Scientist: The target is the galactitol-specific IIB component of a phosphotransferase system, from the Terrabacteria group.

Target sequence: MKIVAVCGMGIGTSVLLKMNAEKVLQDLGIDADIEAADIGVARGAAQTAEIVLTSEELAPEIGDVPAEVIVIENFFDLDEIHKKLSAAVR

Starting minibinder: SRIIRIYVVEDKHNKFTIRLEYDEKDKKALEIAKIFVEAIREIVESEEKLSKARVEEIISMMREFAVFMLKKYGAKVEYEYRNLN

In silico complex, binder last:
């Protein structure tokens, strides 16, 4: 399973989103590769991904992709990420 | 008291020391704080020297993290950024 994490607010928030999503996937027992990408690369990476984790600001810029686009409102919030990822993979 | 402390110190050689200190019994709050500190560490290790804009981003992230942790978990997060130059 391939997941792309993209945020345009700086490298720190993209890294944070990736690390928190990795923790959630570990807790769910799901084997997935998460790639942190900037918006310039994200649309291409999303073509081969099953899930895109992004911010509300960037979601429209992802555009039409085959992946399920999930908006995370607060990248610090493991409970939000857990709930949304669990729903997407079931 | 339940306090999580994050120390980020830039020394005279532009090297960063990042340390997490806690007297915290909430395992969820601590788990998130550990992930946050590791994210900051990865940022500072990815560049030989951090620009002023990057440092300001780190400080802003620490401020937002402190607000989130208090609001969501009632966990008090104190942070300090110190530039020894």
């Amino acid at each position: 399973m391939k997941i792309v994490a993209v945020c345009g607010m700086g490298i720190g928030t993209s890294v944070l989103l990736k690390m928190n999503a990795e923790k959630v996937l570990q807790d769910l027992g799901i084997d997935a590769d998460i790639e942190a990408a900037d918006i310039g690369v994200a649309r291409g990476a999303a073509q081969t991904a099953e899930i895109v984790l992004t911010s509300e600001e960037l979601a429209p810029e992802i555009g039409d992709v085959p992946a399920e686009v999930i908006v995370i409102e607060n990248f610090f919030d493991l409970d939000e990420i857990h709930k949304k990822l669990s729903a997407a993979v079931r | 008291s339940r306090i999580i402390r994050i120390y980020v110190v830039e020394d005279k050689h532009n090297k960063f020391t990042i340390r997490l200190e806690y007297d915290e019994k909430d395992k969820k709050a601590l788990e998130i704080a550990k992930i946050f500190v590791e994210a900051i560490r990865e940022i500072v290790e990815s560049e030989e020297k951090l620009s002023k804009a990057r440092v300001e981003e780190i400080i802003s992230m620490m401020r937002e993290f402190a607000v989130f942790m208090l609001k969501k978990y009632g966990a008090k997060v104190e942070y300090e950024y110190r530039n020894l130059n």

Colleague: All structures and binding outcomes here are computed, and none has been tested experimentally.

Scientist: What does p.Ala39Ile do? Ala39, in the binder's first helix, rests against target Leu16.

Colleague: The mutant is predicted to bind far more weakly, and no reliable complex emerges. This sequence may not accommodate the larger, branched side chain, but there are no contacts to confirm that.

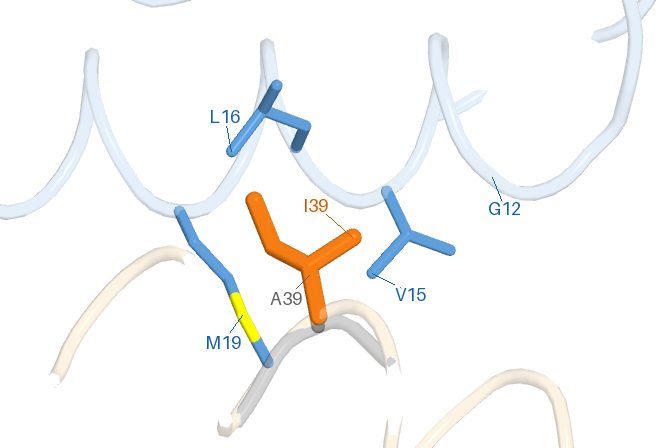
Binder p.Ala39Ile is overlaid on the parent's pose near target Val15, Leu16 and Met19, with the old side chain gray, the new one orange and target residues blue. Here and below, any dashes link polar atoms that lie close in one sampled model; some don't hold up in repeat predictions, and the text doesn't count them.

Scientist: And p.Ile32Lys/p.Phe68Leu? Ile32 touches target Leu78, while Phe68, in the second helix, lies against target Asn74, Phe76 and Asp77.

Colleague: It ranks far worse, with no trustworthy placement. A charge beside leucine or the loss of an aromatic face could each be responsible.

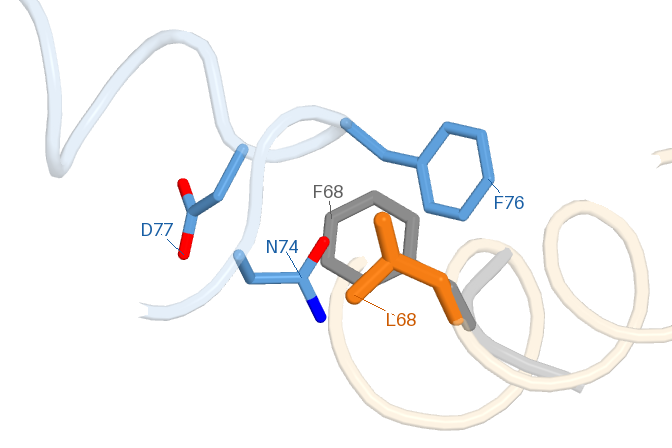
Binder p.Phe68Leu is overlaid on the parent's pose beside target Asn74, Phe76 and Asp77.

Scientist: What about p.Glu57Leu/p.Phe65Asp, both in the second helix? Glu57 skims the target from Met9 to Thr13, and Phe65 meets target Phe76.

Colleague: Predicted binding is much weaker, and the binder's position is uncertain. Aspartate is a poor partner for a phenyl ring, though the two effects can't be separated here.

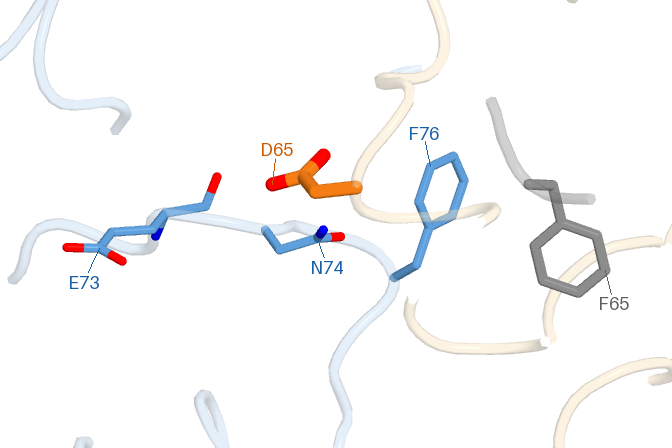
Binder p.Phe65Asp is overlaid on the parent's pose near target Glu73, Asn74 and Phe76.

Scientist: How does p.Lys28Ser/p.Glu57Tyr fare? Lys28, in the first helix, forms a salt bridge with target Asp79, and Glu57 grazes the target around Gly10.

Colleague: It ranks much worse and yields no dependable complex. Serine cannot keep the salt bridge, and tyrosine may crowd the target's backbone, so either could contribute.

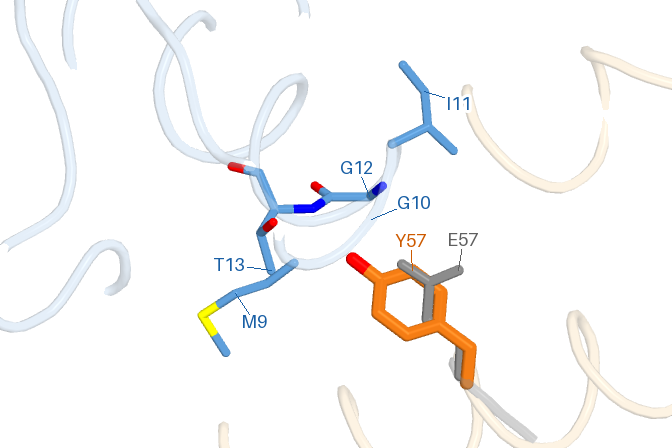
Binder p.Glu57Tyr is overlaid on the parent's pose beside target Met9 through Thr13.

Scientist: What happens with p.Lys28Arg, at that same salt bridge to target Asp79?

Colleague: The mutant is predicted to bind more tightly and becomes the parent sequence. Arg28 keeps the bridge and also leans on target Leu78. Its longer reach and flat guanidinium group probably let it serve both neighbours.

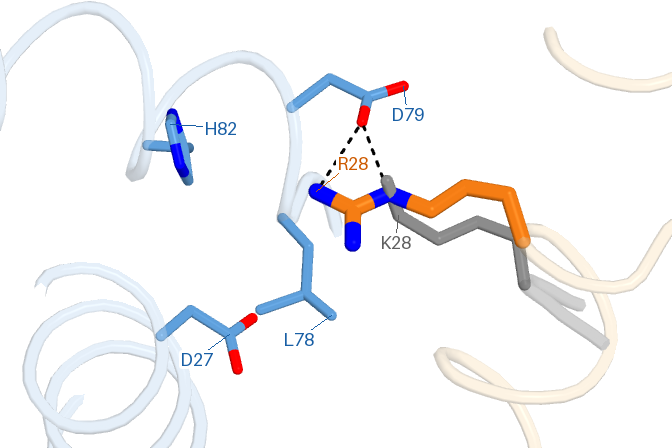
Binder p.Lys28Arg is shown with target Asp27, Leu78, Asp79 and His82.

Scientist: And p.Glu38Leu? In this parent, Glu38 of the first helix only brushes target Met19.

Colleague: Predicted binding is essentially unchanged, so the parent stays. Leu38 does settle against target Met19, but extra hydrophobic contact here apparently adds little.

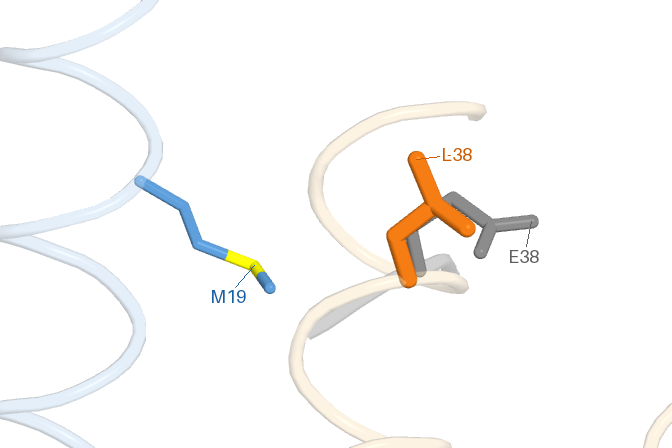
Binder p.Glu38Leu is shown beside target Met19.

Scientist: What of p.Ile43Leu/p.Glu64Phe? Ile43, in the first helix, covers target Gly12, and Glu64, in the second, touches target Phe76.

Colleague: That ranks far worse. The binder shifts, with Leu43 moving to target Met19 and Phe64 contacting target Met9, Thr13 and Phe76. Binder Arg28 leaves target Leu78 and Asp79 for Asp77. The new contacts seem to come at the expense of a better arrangement, though neither edit can be singled out.

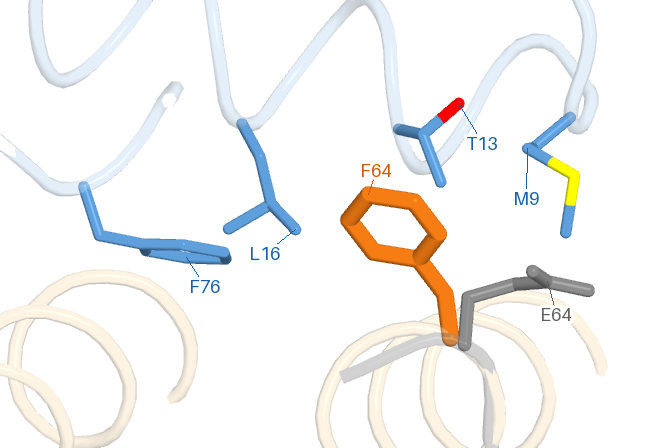
Binder p.Glu64Phe is shown with target Met9, Thr13, Leu16 and Phe76, the old binder overlaid on the new pose.

Scientist: How about p.Glu31Asp/p.Met61Gln? Glu31, in the first helix, bridges to target Lys23 and touches Leu78, with the like charge of target Asp27 nearby. Met61, in the second, sits over target Gly12.

Colleague: It is predicted to bind more weakly. Asp31 makes no lasting contact, and Gln61 only grazes target Gly10, Ile11, Thr13 and Phe76. Binder Glu57 also loses a hydrogen bond it makes in this parent to the target's Gly12 backbone. Aspartate may be too short, and glutamine too polar.

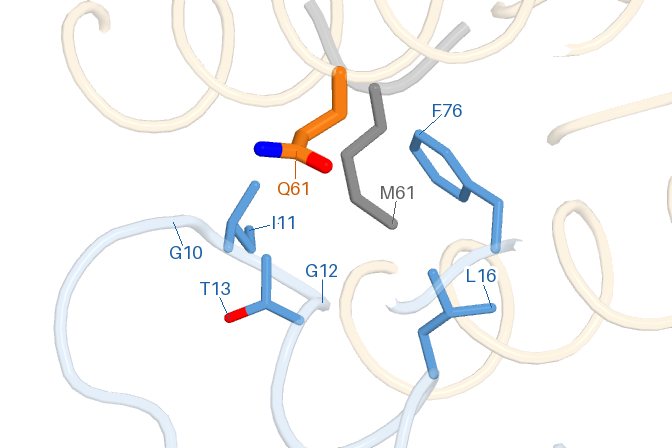
Binder p.Met61Gln is shown with target Gly10 through Thr13, Leu16 and Phe76.

Scientist: What does p.Ile32Tyr/p.Arg54Gln give? Ile32 touches target Leu78, and Arg54, in the second helix, lies against target Ile11.

Colleague: Predicted binding is stronger, and both edits enter the parent sequence. Tyr32 contacts target Asp77 and Leu78 and hydrogen-bonds to the Leu78 backbone. Gln54 has no stable partner, while binder Met61 gains target Leu16. Tyrosine's combination of ring and hydroxyl is a plausible explanation, but its effect isn't isolated.

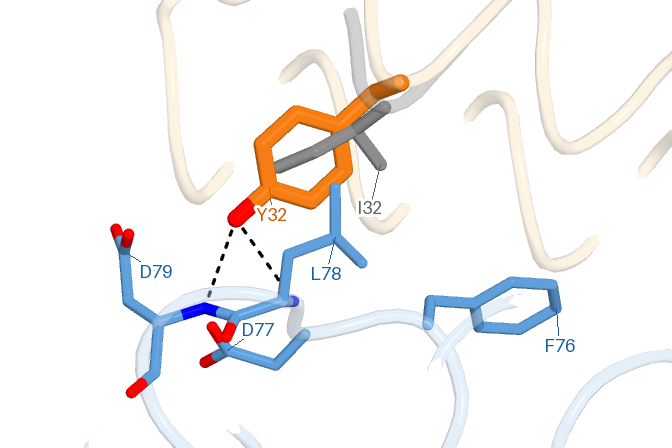
Binder p.Ile32Tyr is shown with target Phe76, Asp77, Leu78 and Asp79.

Scientist: And p.Gln54Ile/p.Phe68Trp? Gln54 has no regular target contact, while Phe68 meets target Asn74, Phe76 and Asp77.

Colleague: The mutant ranks worse. Ile54 stays unengaged, Trp68 keeps the same partners, and binder Glu57 gains a hydrogen bond to the target's Thr13 backbone. The contacts don't explain the decline.

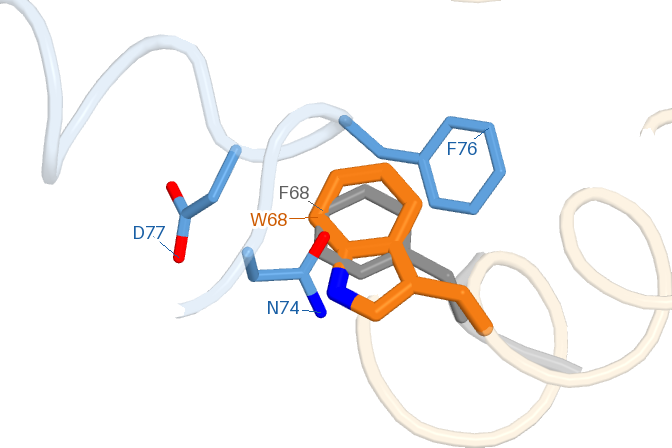
Binder p.Phe68Trp is shown with target Asn74, Phe76 and Asp77.

Scientist: What about p.Gln54Leu alone, at that unengaged position?

Colleague: It ranks about the same and isn't kept. Leu54 finds no steady partner either, and the same Glu57 bond to target Thr13 appears. A hydrophobic side chain presumably offers little without a surface to cover.

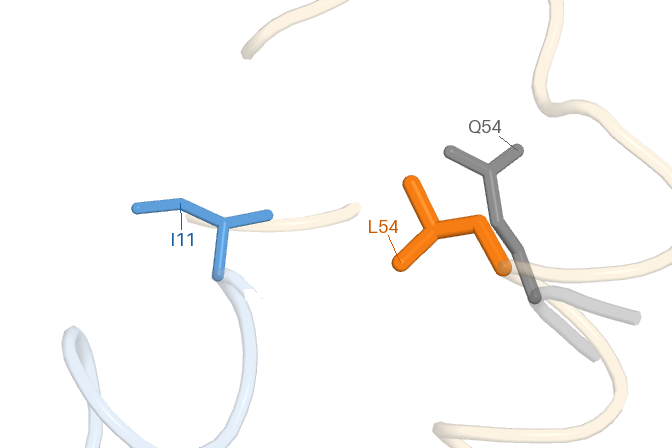
Binder p.Gln54Leu is shown near target Ile11.

Scientist: How does p.Ile35Val/p.Glu57Asp do? Ile35, in the first helix, touches target Met19, Asn20, Lys23 and Leu78. Glu57 lies against target Gly10 and hydrogen-bonds to the Gly12 backbone.

Colleague: Predicted binding holds about level, and the parent is retained. Val35 keeps only target Asn20 and Lys23, while Asp57 just skims target Gly10 and Ile11. The lost contacts, including that hydrogen bond, seem dispensable in this combination.

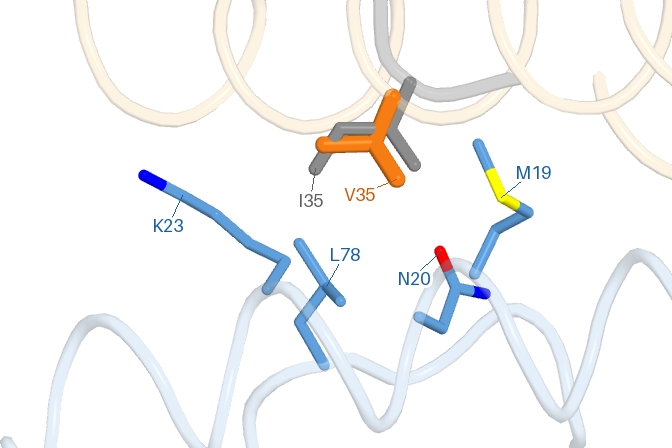
Binder p.Ile35Val is shown with target Met19, Asn20, Lys23 and Leu78.

Scientist: And p.Glu57Tyr by itself, replacing the glutamate at target Gly10 and Gly12?

Colleague: It is predicted to bind more weakly. Tyr57 hydrogen-bonds to target Thr13, but binder Met61 loses target Gly12. Since aspartate was tolerated in the previous mutant, bulk is a likelier problem than losing glutamate's hydrogen bond.

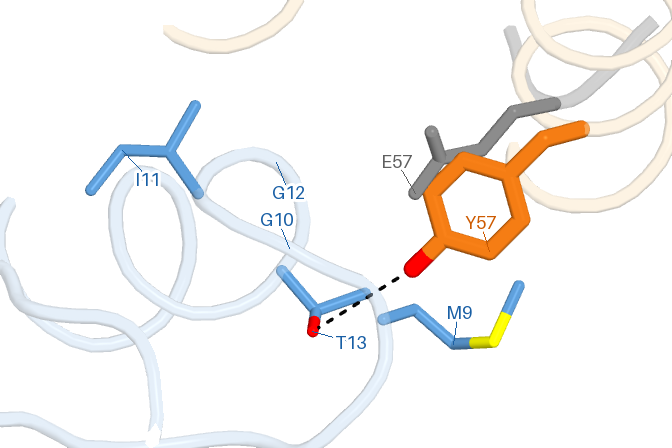
Binder p.Glu57Tyr is shown with target Met9 through Thr13.

Scientist: What about p.Glu57Trp/p.Phe65Glu? Glu57 has those same glycine contacts, and Phe65 rests on target Phe76.

Colleague: This ranks far worse, without a credible bound position. Both mutants with an acid at binder position 65 fare this way, suggesting that target Phe76 needs a nonpolar partner, but both also change position 57.

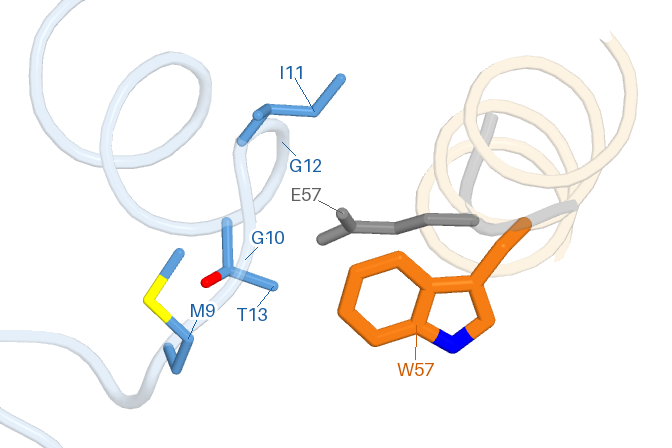
Binder p.Glu57Trp is overlaid on the parent's pose beside target Met9 through Thr13.

Scientist: Then what does p.Glu57Trp do alone, at target Gly10 and Gly12?

Colleague: Predicted binding is weaker, though less drastically. Trp57 lies against target Gly12 and Thr13, while binder Met61 trades target Gly12 and Leu16 for Phe76. Again a large ring seems to displace the methionine. The comparison also indicates that p.Phe65Glu adds substantial harm in the double mutant.

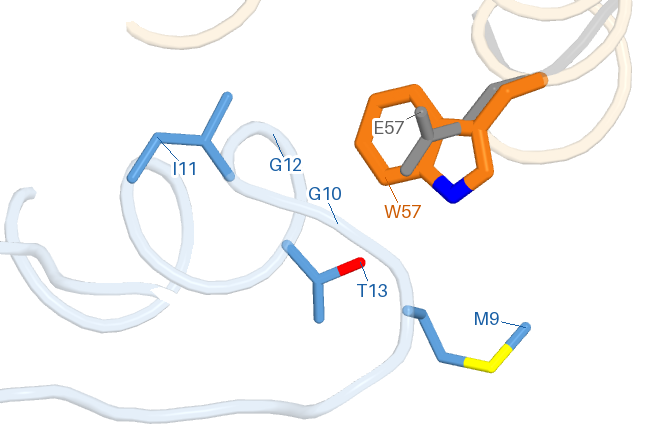
Binder p.Glu57Trp is shown with target Met9 through Thr13.

Scientist: What does p.Ala39Ile do in the current parent? Ala39 still touches target Leu16.

Colleague: Here it ranks better and joins the parent sequence. Ile39 spans target Val15, Leu16 and Met19, plausibly filling hydrophobic space that alanine leaves open. Some contacts lapse: binder Ile35 leaves target Met19, Tyr32 leaves target Asp77, and Glu31 no longer presses against target Lys23. The same edit ranked far worse in the starting sequence, so its effect depends on some or all of the intervening edits at binder positions 28, 32 and 54. The contacts don't reveal how.

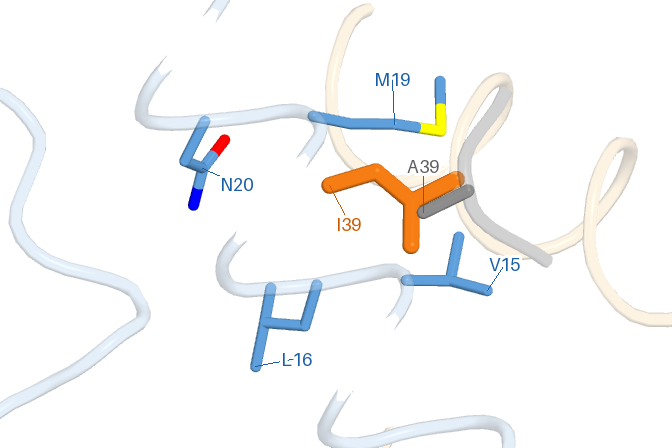
Binder p.Ala39Ile is shown with target Val15, Leu16, Met19 and Asn20.

Scientist: And p.Phe36Lys/p.Glu42Ser, both in the first helix? Phe36 meets target Phe76, and Glu42 lies along target Val15 and Met19.

Colleague: The mutant is predicted to bind much more weakly, with no reliable pose. Lysine replaces an aromatic contact with a charge, and serine probably lacks glutamate's reach. Either could account for it.

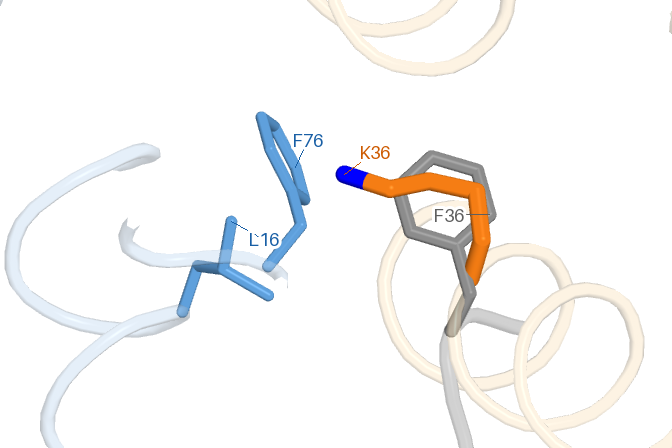
Binder p.Phe36Lys is overlaid on the parent's pose near target Leu16 and Phe76.

Scientist: Which design comes out best overall?

Colleague: The one carrying p.Lys28Arg/p.Ile32Tyr/p.Ala39Ile/p.Arg54Gln. It ranks far better than the start, and its interface is predicted with confidence.

Final sequence: SRIIRIYVVEDKHNKFTIRLEYDEKDKRALEYAKIFVEIIREIVESEEKLSKAQVEEIISMMREFAVFMLKKYGAKVEYEYRNLN

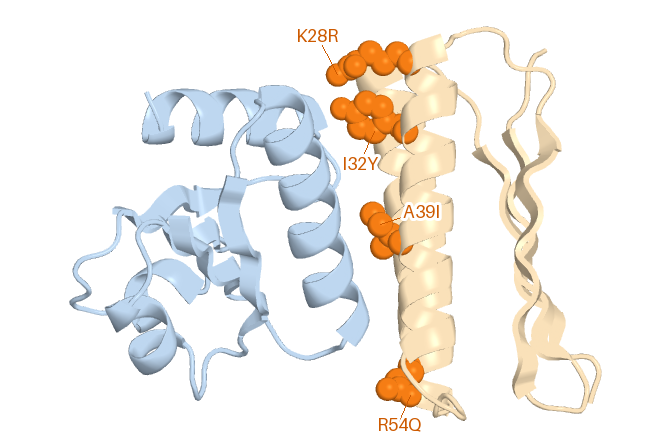
The whole final complex is shown with the target pale blue, the binder pale orange and side chains that differ from the start as orange spheres.

Scientist: So what does this target want from a binder?

Colleague: The predictions favor aromatic side chains around target Phe76, supplied by binder Phe36, Phe65 and Phe68. Beside them, positive charges from binder Arg28 and Lys72 meet target Asp79, with Lys72 also bridging to Asp77. Binder Tyr32 covers target Leu78 and hydrogen-bonds to the backbone of Leu78 and Asp79.

Along the target helix bearing Gly12, Val15, Leu16 and Met19, the modelled interface relies on binder Ile39, Ile43 and Met61, with Glu42 alongside. Isoleucine at 39 is favored only in the later background. Binder position 57 does best with glutamate, or aspartate in the one pairing tried, near the target's Gly10 to Thr13 backbone. Leucine at binder position 38 or 54 brings no predicted gain.

The predictions argue against large rings at binder position 57, charges replacing the phenylalanines at 36 and 65, and added contacts that shift the whole binder. The evidence at 36 and on the shift comes only from paired edits.